# Redesigning a minibinder against a Burkholderiales surface antigen domain-containing protein

The target is a surface antigen domain-containing protein from Burkholderiales, possibly just one domain of it.

Target sequence: MKRFLTIMVLLGGVATSVQAQSNLRFLQNTPISKFKGADTELLTKALNQALDTGEDGTPVTWKNNDTGSSGSITPSKDPEGRSNCRKALVKNRHQKLYNATEAVFCKANDKWKLVSN

Starting binder sequence: QLKQTFELELDDDMSEEEKAELIGEFFFDVLFNRAFLNIKELSLVYEKMLEIFKETGVSRKLVSKYFLKLVKEHPEYQKESDEAKERFEYLMNQ

This is the structural model for those sequences.
Amino acid sequence: MKRFLTIMVLLGGVATSVQAQSNLRFLQNTPISKFKGADTELLTKALNQALDTGEDGTPVTWKNNDTGSSGSITPSKDPEGRSNCRKALVKNRHQKLYNATEAVFCKANDKWKLVSN
Amino acid sequence: QLKQTFELELDDDMSEEEKAELIGEFFFDVLFNRAFLNIKELSLVYEKMLEIFKETGVSRKLVSKYFLKLVKEHPEYQKESDEAKERFEYLMNQ
């Protein structure tokens, strides 16, 4: 029988301090710090694919059997209706550890950037 | 603000030691290693962690052993006064 321990966290300060690197630094700072470079690359490709061409509500998945890491990105409409923005539900797994993050990304200079909610 | 949920999967087939290690690491990653590098705040959060331990049925002392091991190796913990460390470790060993 499987049981889950769930913790919900609001980390405004942590999200606002990610400035020197790509939009995806907040994903590298998950409590599941087991992601390797290859995992991050797969996640990044899936995120860009979901935001660029993904259908609202349809997950784009990725998996790395070598590390036991996987995830999905489900795009949806920006809650504020901005034409250059999309919401993403980002789910990540490493073995027994799971994280889900909802975040809004807006495209600027041909790149998706995390926007504070 | 960034809203996140974190989950740890526990199987009944795991030994108590395996569960305790995973739970200890999980709490460290979520609570200490991110924005909560303040030993006073960790003491306050500890009581809330007790409610989560009750749901697992895993020994509080065992989980605290693994959690404390990770905390003690962290550079920010090593900077705390001896008094603050002693008080925190006393609480964690209850």

Every structure and every change in binding described here comes from computation, and none has been measured.

## Design 1

The starting binder, our first incumbent, receives E9→G/I52→V, and the predicted effect is negative. Glycine removes a charge and loosens the binder's strand, while valine shortens a side chain in helix 2. Neither sequence has a reliable placement on the target, so contacts cannot explain the result.

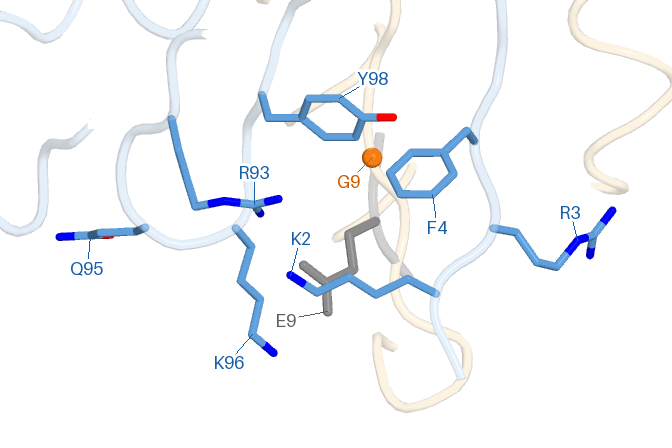
E9→G near target K2, F4 and K96, with the old side chain gray, the new one orange and target residues blue, as in all close-ups. Throughout, dashed lines are the polar contacts of just the one model drawn; a bond that most other predictions lack is treated as absent in the text.

## Design 2

With F27→Y/D29→K, the binder is predicted to bind worse. Helix 1 gains a hydroxyl and swaps a negative charge for a positive one. Its position on the target remains uncertain, and neither replacement can be singled out.

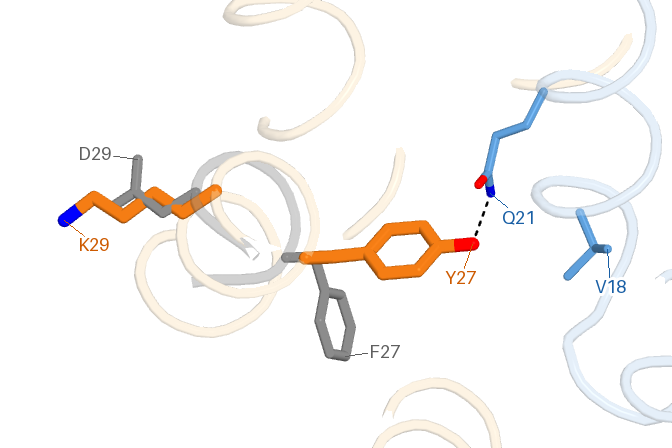
F27→Y/D29→K with target V18 and Q21, the old binder overlaid on the new pose.

## Design 3

F6→I/D12→Y is computed to be unfavorable. Isoleucine generally suits a strand, and tyrosine gives the following loop an aromatic surface, but no dependable interface emerges.

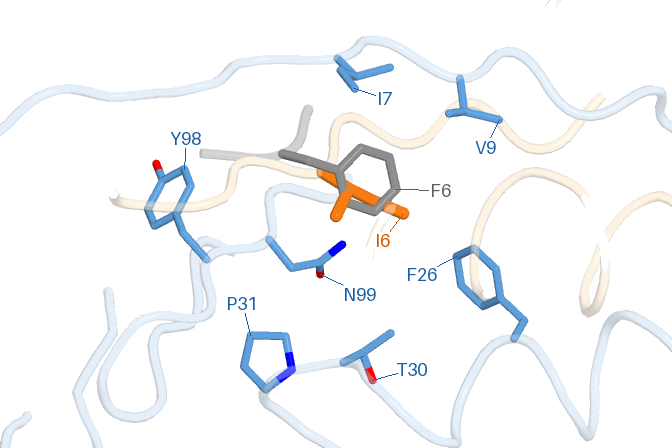
F6→I with target I7, V9 and N99.

## Design 4

The design carrying E9→Q/T56→E is expected to be a weaker binder. It removes a negative charge from the strand and adds one to helix 2. There are no trustworthy contacts to compare.

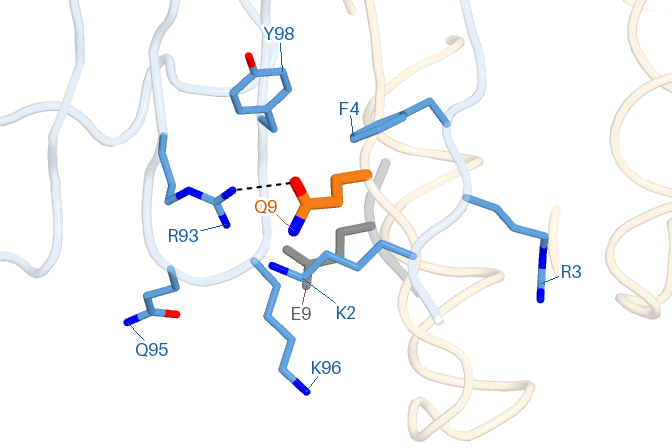
E9→Q with target K2, F4 and K96.

## Design 5

For T5→D/E9→T, the predicted effect is negative. The strand trades a threonine for an acid at one site and does the reverse at another. Aspartate is usually a poor strand former, but with the docking unresolved, that explanation is only a guess.

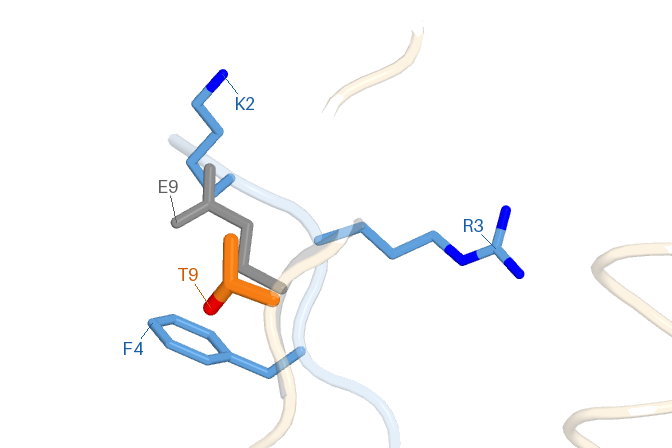
E9→T with target K2, R3 and F4, the old binder overlaid on the new pose.

## Design 6

E9→R, made alone, is inferior by the score. This isolates a charge reversal and suggests that glutamate suits the position better than arginine, although neither version docks convincingly enough to show why.

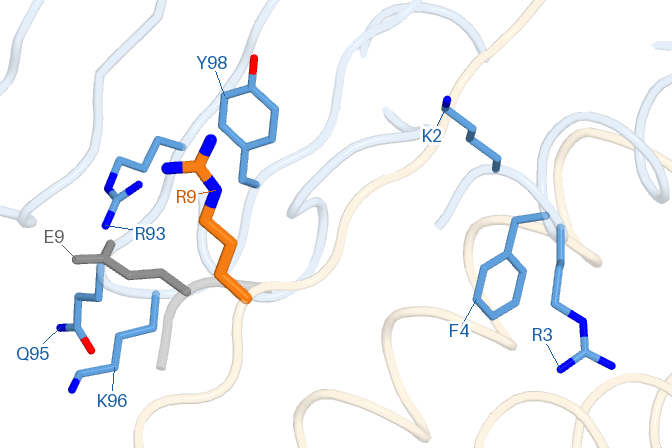
E9→R with target K2, R3 and K96.

## Design 7

After K3→E/F6→N, the binder is predicted to bind worse. Its strand has one charge reversed and a hydrophobic ring exchanged for a small amide. The complex is still too uncertain to interpret.

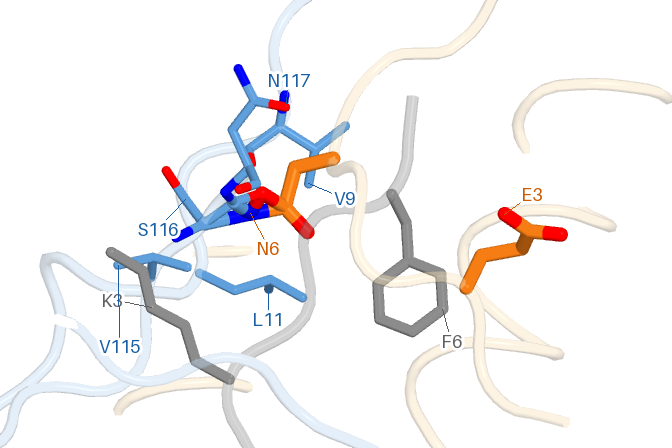
K3→E/F6→N with target V9, L11 and V115, the old binder overlaid on the new pose.

## Design 8

Q4→T/L8→F/F26→W/R34→H is computed to be unfavorable. Two replacements alter the strand and two alter helix 1, with larger side chains at 8 and 26. No credible binding mode appears, and the four effects cannot be separated.

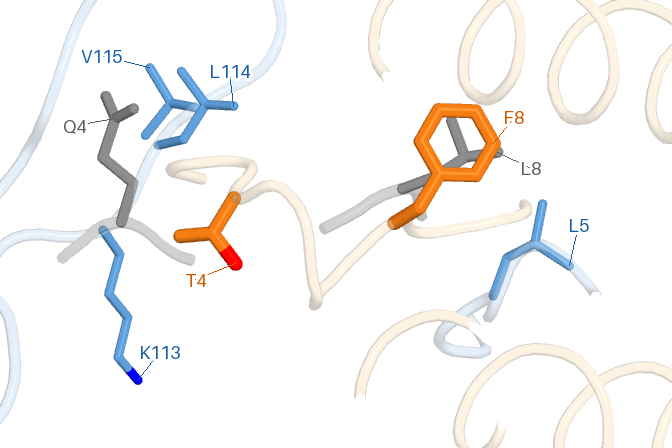
Q4→T/L8→F with target L5, L114 and V115, the old binder overlaid on the new pose.

## Design 9

The pair F6→A/D12→E is inferior by the score. It strips a ring from the strand and lengthens an acidic loop residue. Again no reliable contacts explain the outcome, and the starting sequence remains the incumbent.

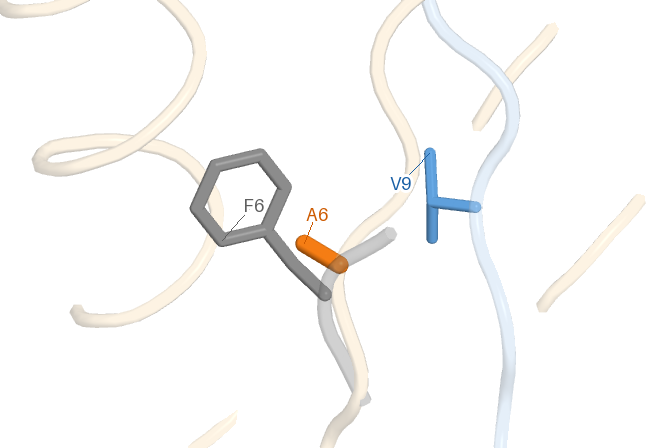
F6→A with target V9, the old binder overlaid on the new pose.

## Design 10

With R34→M, the design is expected to be a stronger binder. Where the incumbent has no settled position, this design has a defined interface. The binder's strand pairs with the target's, through backbone hydrogen bonds from binder F6 to target I7 and from binder L8 to target L5.

M34 itself, in helix 1, only grazes target V9, so direct packing seems too small an explanation. More plausibly, removing arginine's charge lets the helix approach a hydrophobic stretch of the target. This design becomes the incumbent.

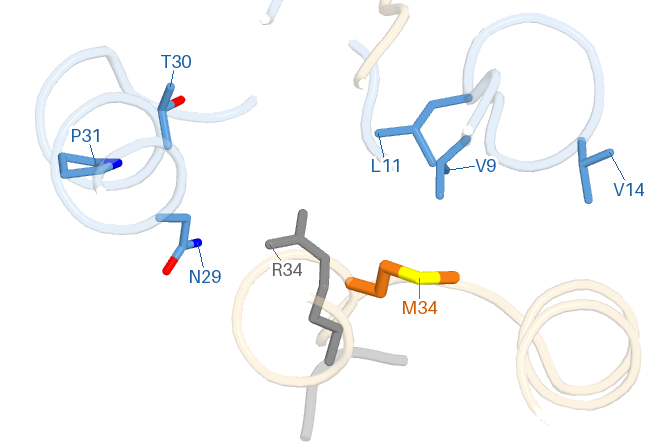
R34→M with target V9, L11 and T30.

## Design 11

F6→Y/L8→V/D29→N/N38→G is computed to be favorable. In the strand, binder Y6 keeps the backbone bond to target I7 and the packing against target N99. Binder V8 retains its backbone bond to target L5 and touches target L5 and L97, but no longer K96. Valine's preference for strands may help.

In helix 1, binder N29 keeps a hydrogen bond to the backbone of target S33 while giving up aspartate's other contacts with target I32 and S33. Loop position 38 has no lasting contact in either form.

Elsewhere, binder E25 reaches target L97, binder V45 meets target I7, and binder I39 takes over from L37 against target L11. Binder N33 loses its bond to the backbone of target T30. No single replacement can claim the gain, and all four pass into the new incumbent.

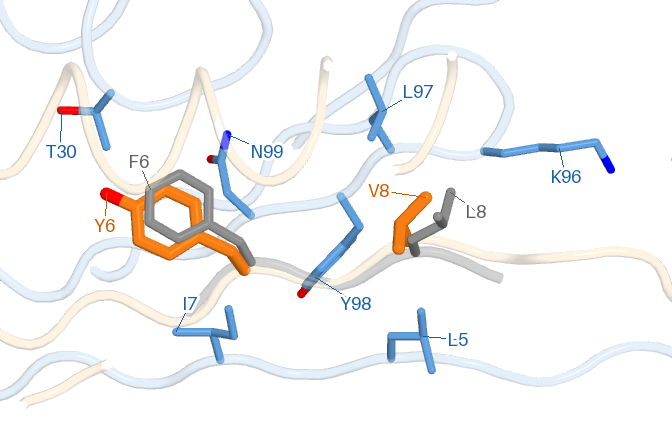
F6→Y/L8→V with target L5, I7, L97 and N99.

## Design 12

The design with E25→I/F26→R, both in helix 1, is predicted to bind far worse. In the incumbent, binder E25 hydrogen-bonds to target S33 and rests against target L97, while binder F26 lies on target L5, T6, I7 and L97. The variant has no reliable placement at all.

Isoleucine's side chain cannot hydrogen-bond, and arginine brings a charge to a largely hydrophobic patch. Either could be responsible, and both are dropped.

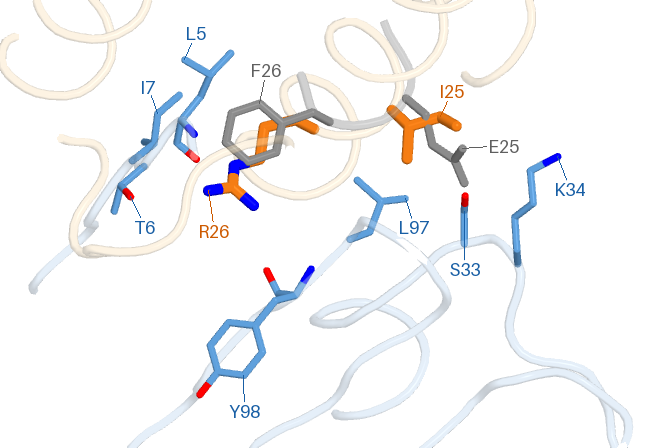
E25→I/F26→R with target L5, I7, S33 and L97, the variant overlaid on the earlier design's pose.

## Design 13

Y6→F restores the original strand residue, and the predicted effect is about neutral. Phenylalanine preserves the backbone bond to target I7 and the packing on target N99, and adds a contact with target V9. The hydroxyl therefore seems dispensable, and the gain in design 11 probably comes from its other replacements. The incumbent keeps Y6.

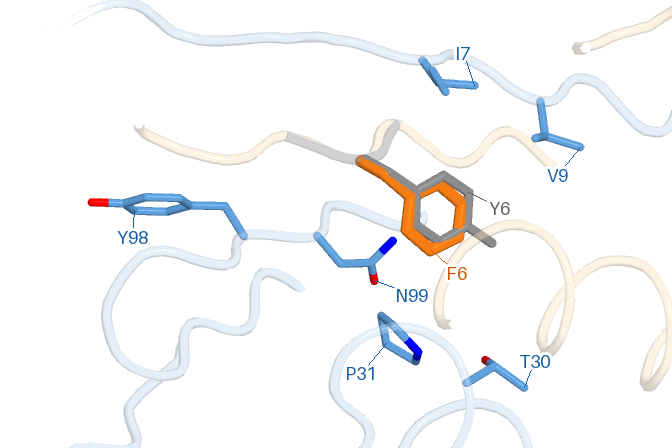
Y6→F with target I7, V9 and N99.

## Design 14

For Q4→G, the predicted effect is strongly negative. Binder Q4 bonds backbone to backbone with target V9, whereas the glycine variant no longer docks convincingly. Glycine has the atoms for that bond, but its flexibility probably makes an extended strand more costly to hold. A contact made through the backbone can still depend on the side chain. Q4 stays.

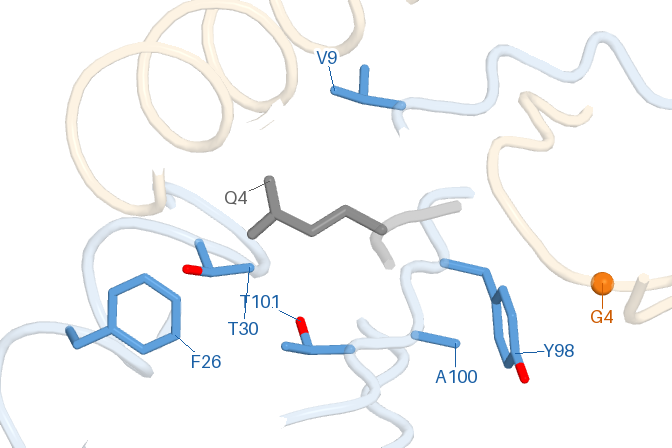
Q4→G with target V9, A100 and T101, the variant overlaid on the earlier design's pose.

## Design 15

K48→Q/L68→N is superior by the score. In helix 2, binder K48 packs against target I7. Glutamine keeps that contact and adds a hydrogen bond to the backbone of target M8, a job well suited to an amide. Position 68, in helix 3, makes no persistent target contact before or after.

Along the strand, binder Q4 gains contact with target L11, binder Y6 with target V9, and binder D11 forms a salt bridge with target K96. Q48 is the more obvious candidate for the benefit, but it is not tested alone. Both replacements join the incumbent.

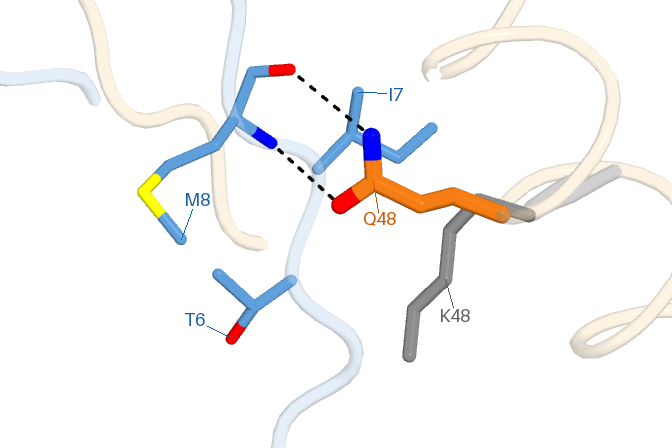
K48→Q with target T6, I7 and M8.

## Design 16

With E7→P, the design is expected to be a much weaker binder. Binder E7, in the middle of the strand, packs against and hydrogen-bonds to target T6, and pairs its backbone with target Y98. With proline, the docking becomes uncertain. Proline lacks a backbone NH and distorts strands, so it probably disrupts the pairing as well as removing the polar side chain. The incumbent retains E7.

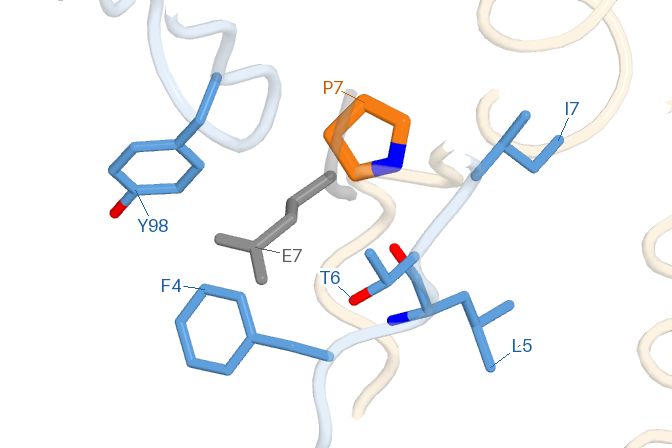
E7→P with target T6, I7 and Y98, the variant overlaid on the earlier design's pose.

## Design 17

After F32→V/S81→A, the binder is predicted to bind better. Binder F32, in helix 1, has no stable target contact, yet the smaller valine packs against target I32. Binder E25 and F28 also gain contacts with target S33, including a hydrogen bond from E25. Meanwhile, three packing contacts fade: binder Q4 with target L11, binder Y6 with target V9, and binder F26 with target T6.

Removing bulk may let helix 1 settle closer to the target's loop. Position 81, in helix 4, makes no steady contact, but alanine could stabilize that helix, so the credit remains undivided. Both replacements are kept.

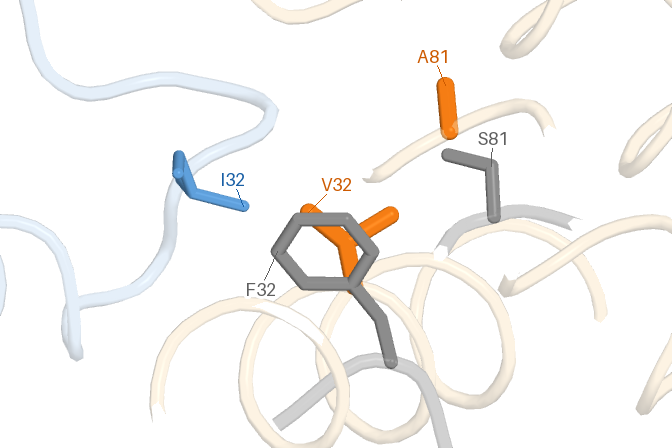
The F32→V/S81→A design, with target I32.

## The resulting binder

Design 17 is the best overall, with a confidently modelled interface and far better predicted binding than the start. It carries F6→Y/L8→V/D29→N/F32→V/R34→M/N38→G/K48→Q/L68→N/S81→A.

Final binder sequence: QLKQTYEVELDDDMSEEEKAELIGEFFFNVLVNMAFLGIKELSLVYEQMLEIFKETGVSRKLVSKYFNKLVKEHPEYQKEADEAKERFEYLMNQ

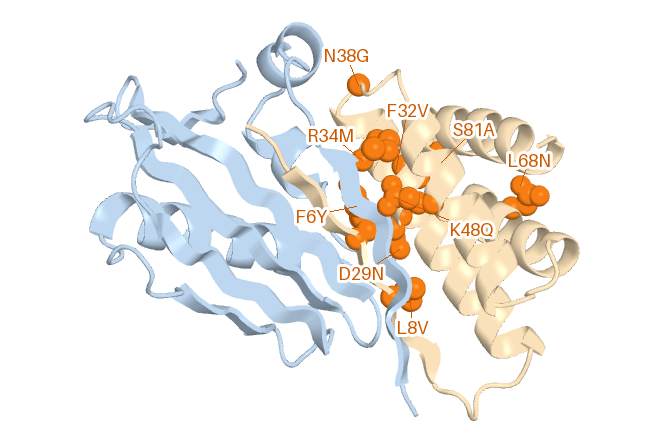
The whole final complex, with the target pale blue, the binder pale orange and side chains that differ from the start as orange spheres.

## What this target wants from a binder

Above all, the predictions favor an unbroken strand that pairs with the target on both edges. Even binder positions from 2 to 12 make backbone bonds along target residues 1 to 11, while binder positions 3, 5, 7 and 9 pair with target E102, A100, Y98 and K96. Strand-compatible residues suit this segment, including glutamine at 4, either tyrosine or phenylalanine at 6, and glutamate at 7. The acidic binder residues E9 and D11 form salt bridges with target K2 and K96, respectively.

The models also favor hydrophobic cover for target L5, I7 and L97, supplied by binder V8, I23, F26, F27, V30, V45, M49 and I52. Nearby, methionine is preferred to arginine at binder position 34, and binder Q48 offers an amide to the target backbone.

At the target loop from T30 to K34, the favored design mixes polar and hydrophobic side chains. Binder E25, N29, N33 and Y77 provide hydrogen bonds, E25 also forms a salt bridge with target K34, and binder V32 and F36 pack against target I32. Many of these roles are read from the model and not tested individually.

The predictions argue most strongly against glycine at binder position 4, proline at 7, and the combination of isoleucine at 25 with arginine at 26, each of which costs the binder its defined place on the target.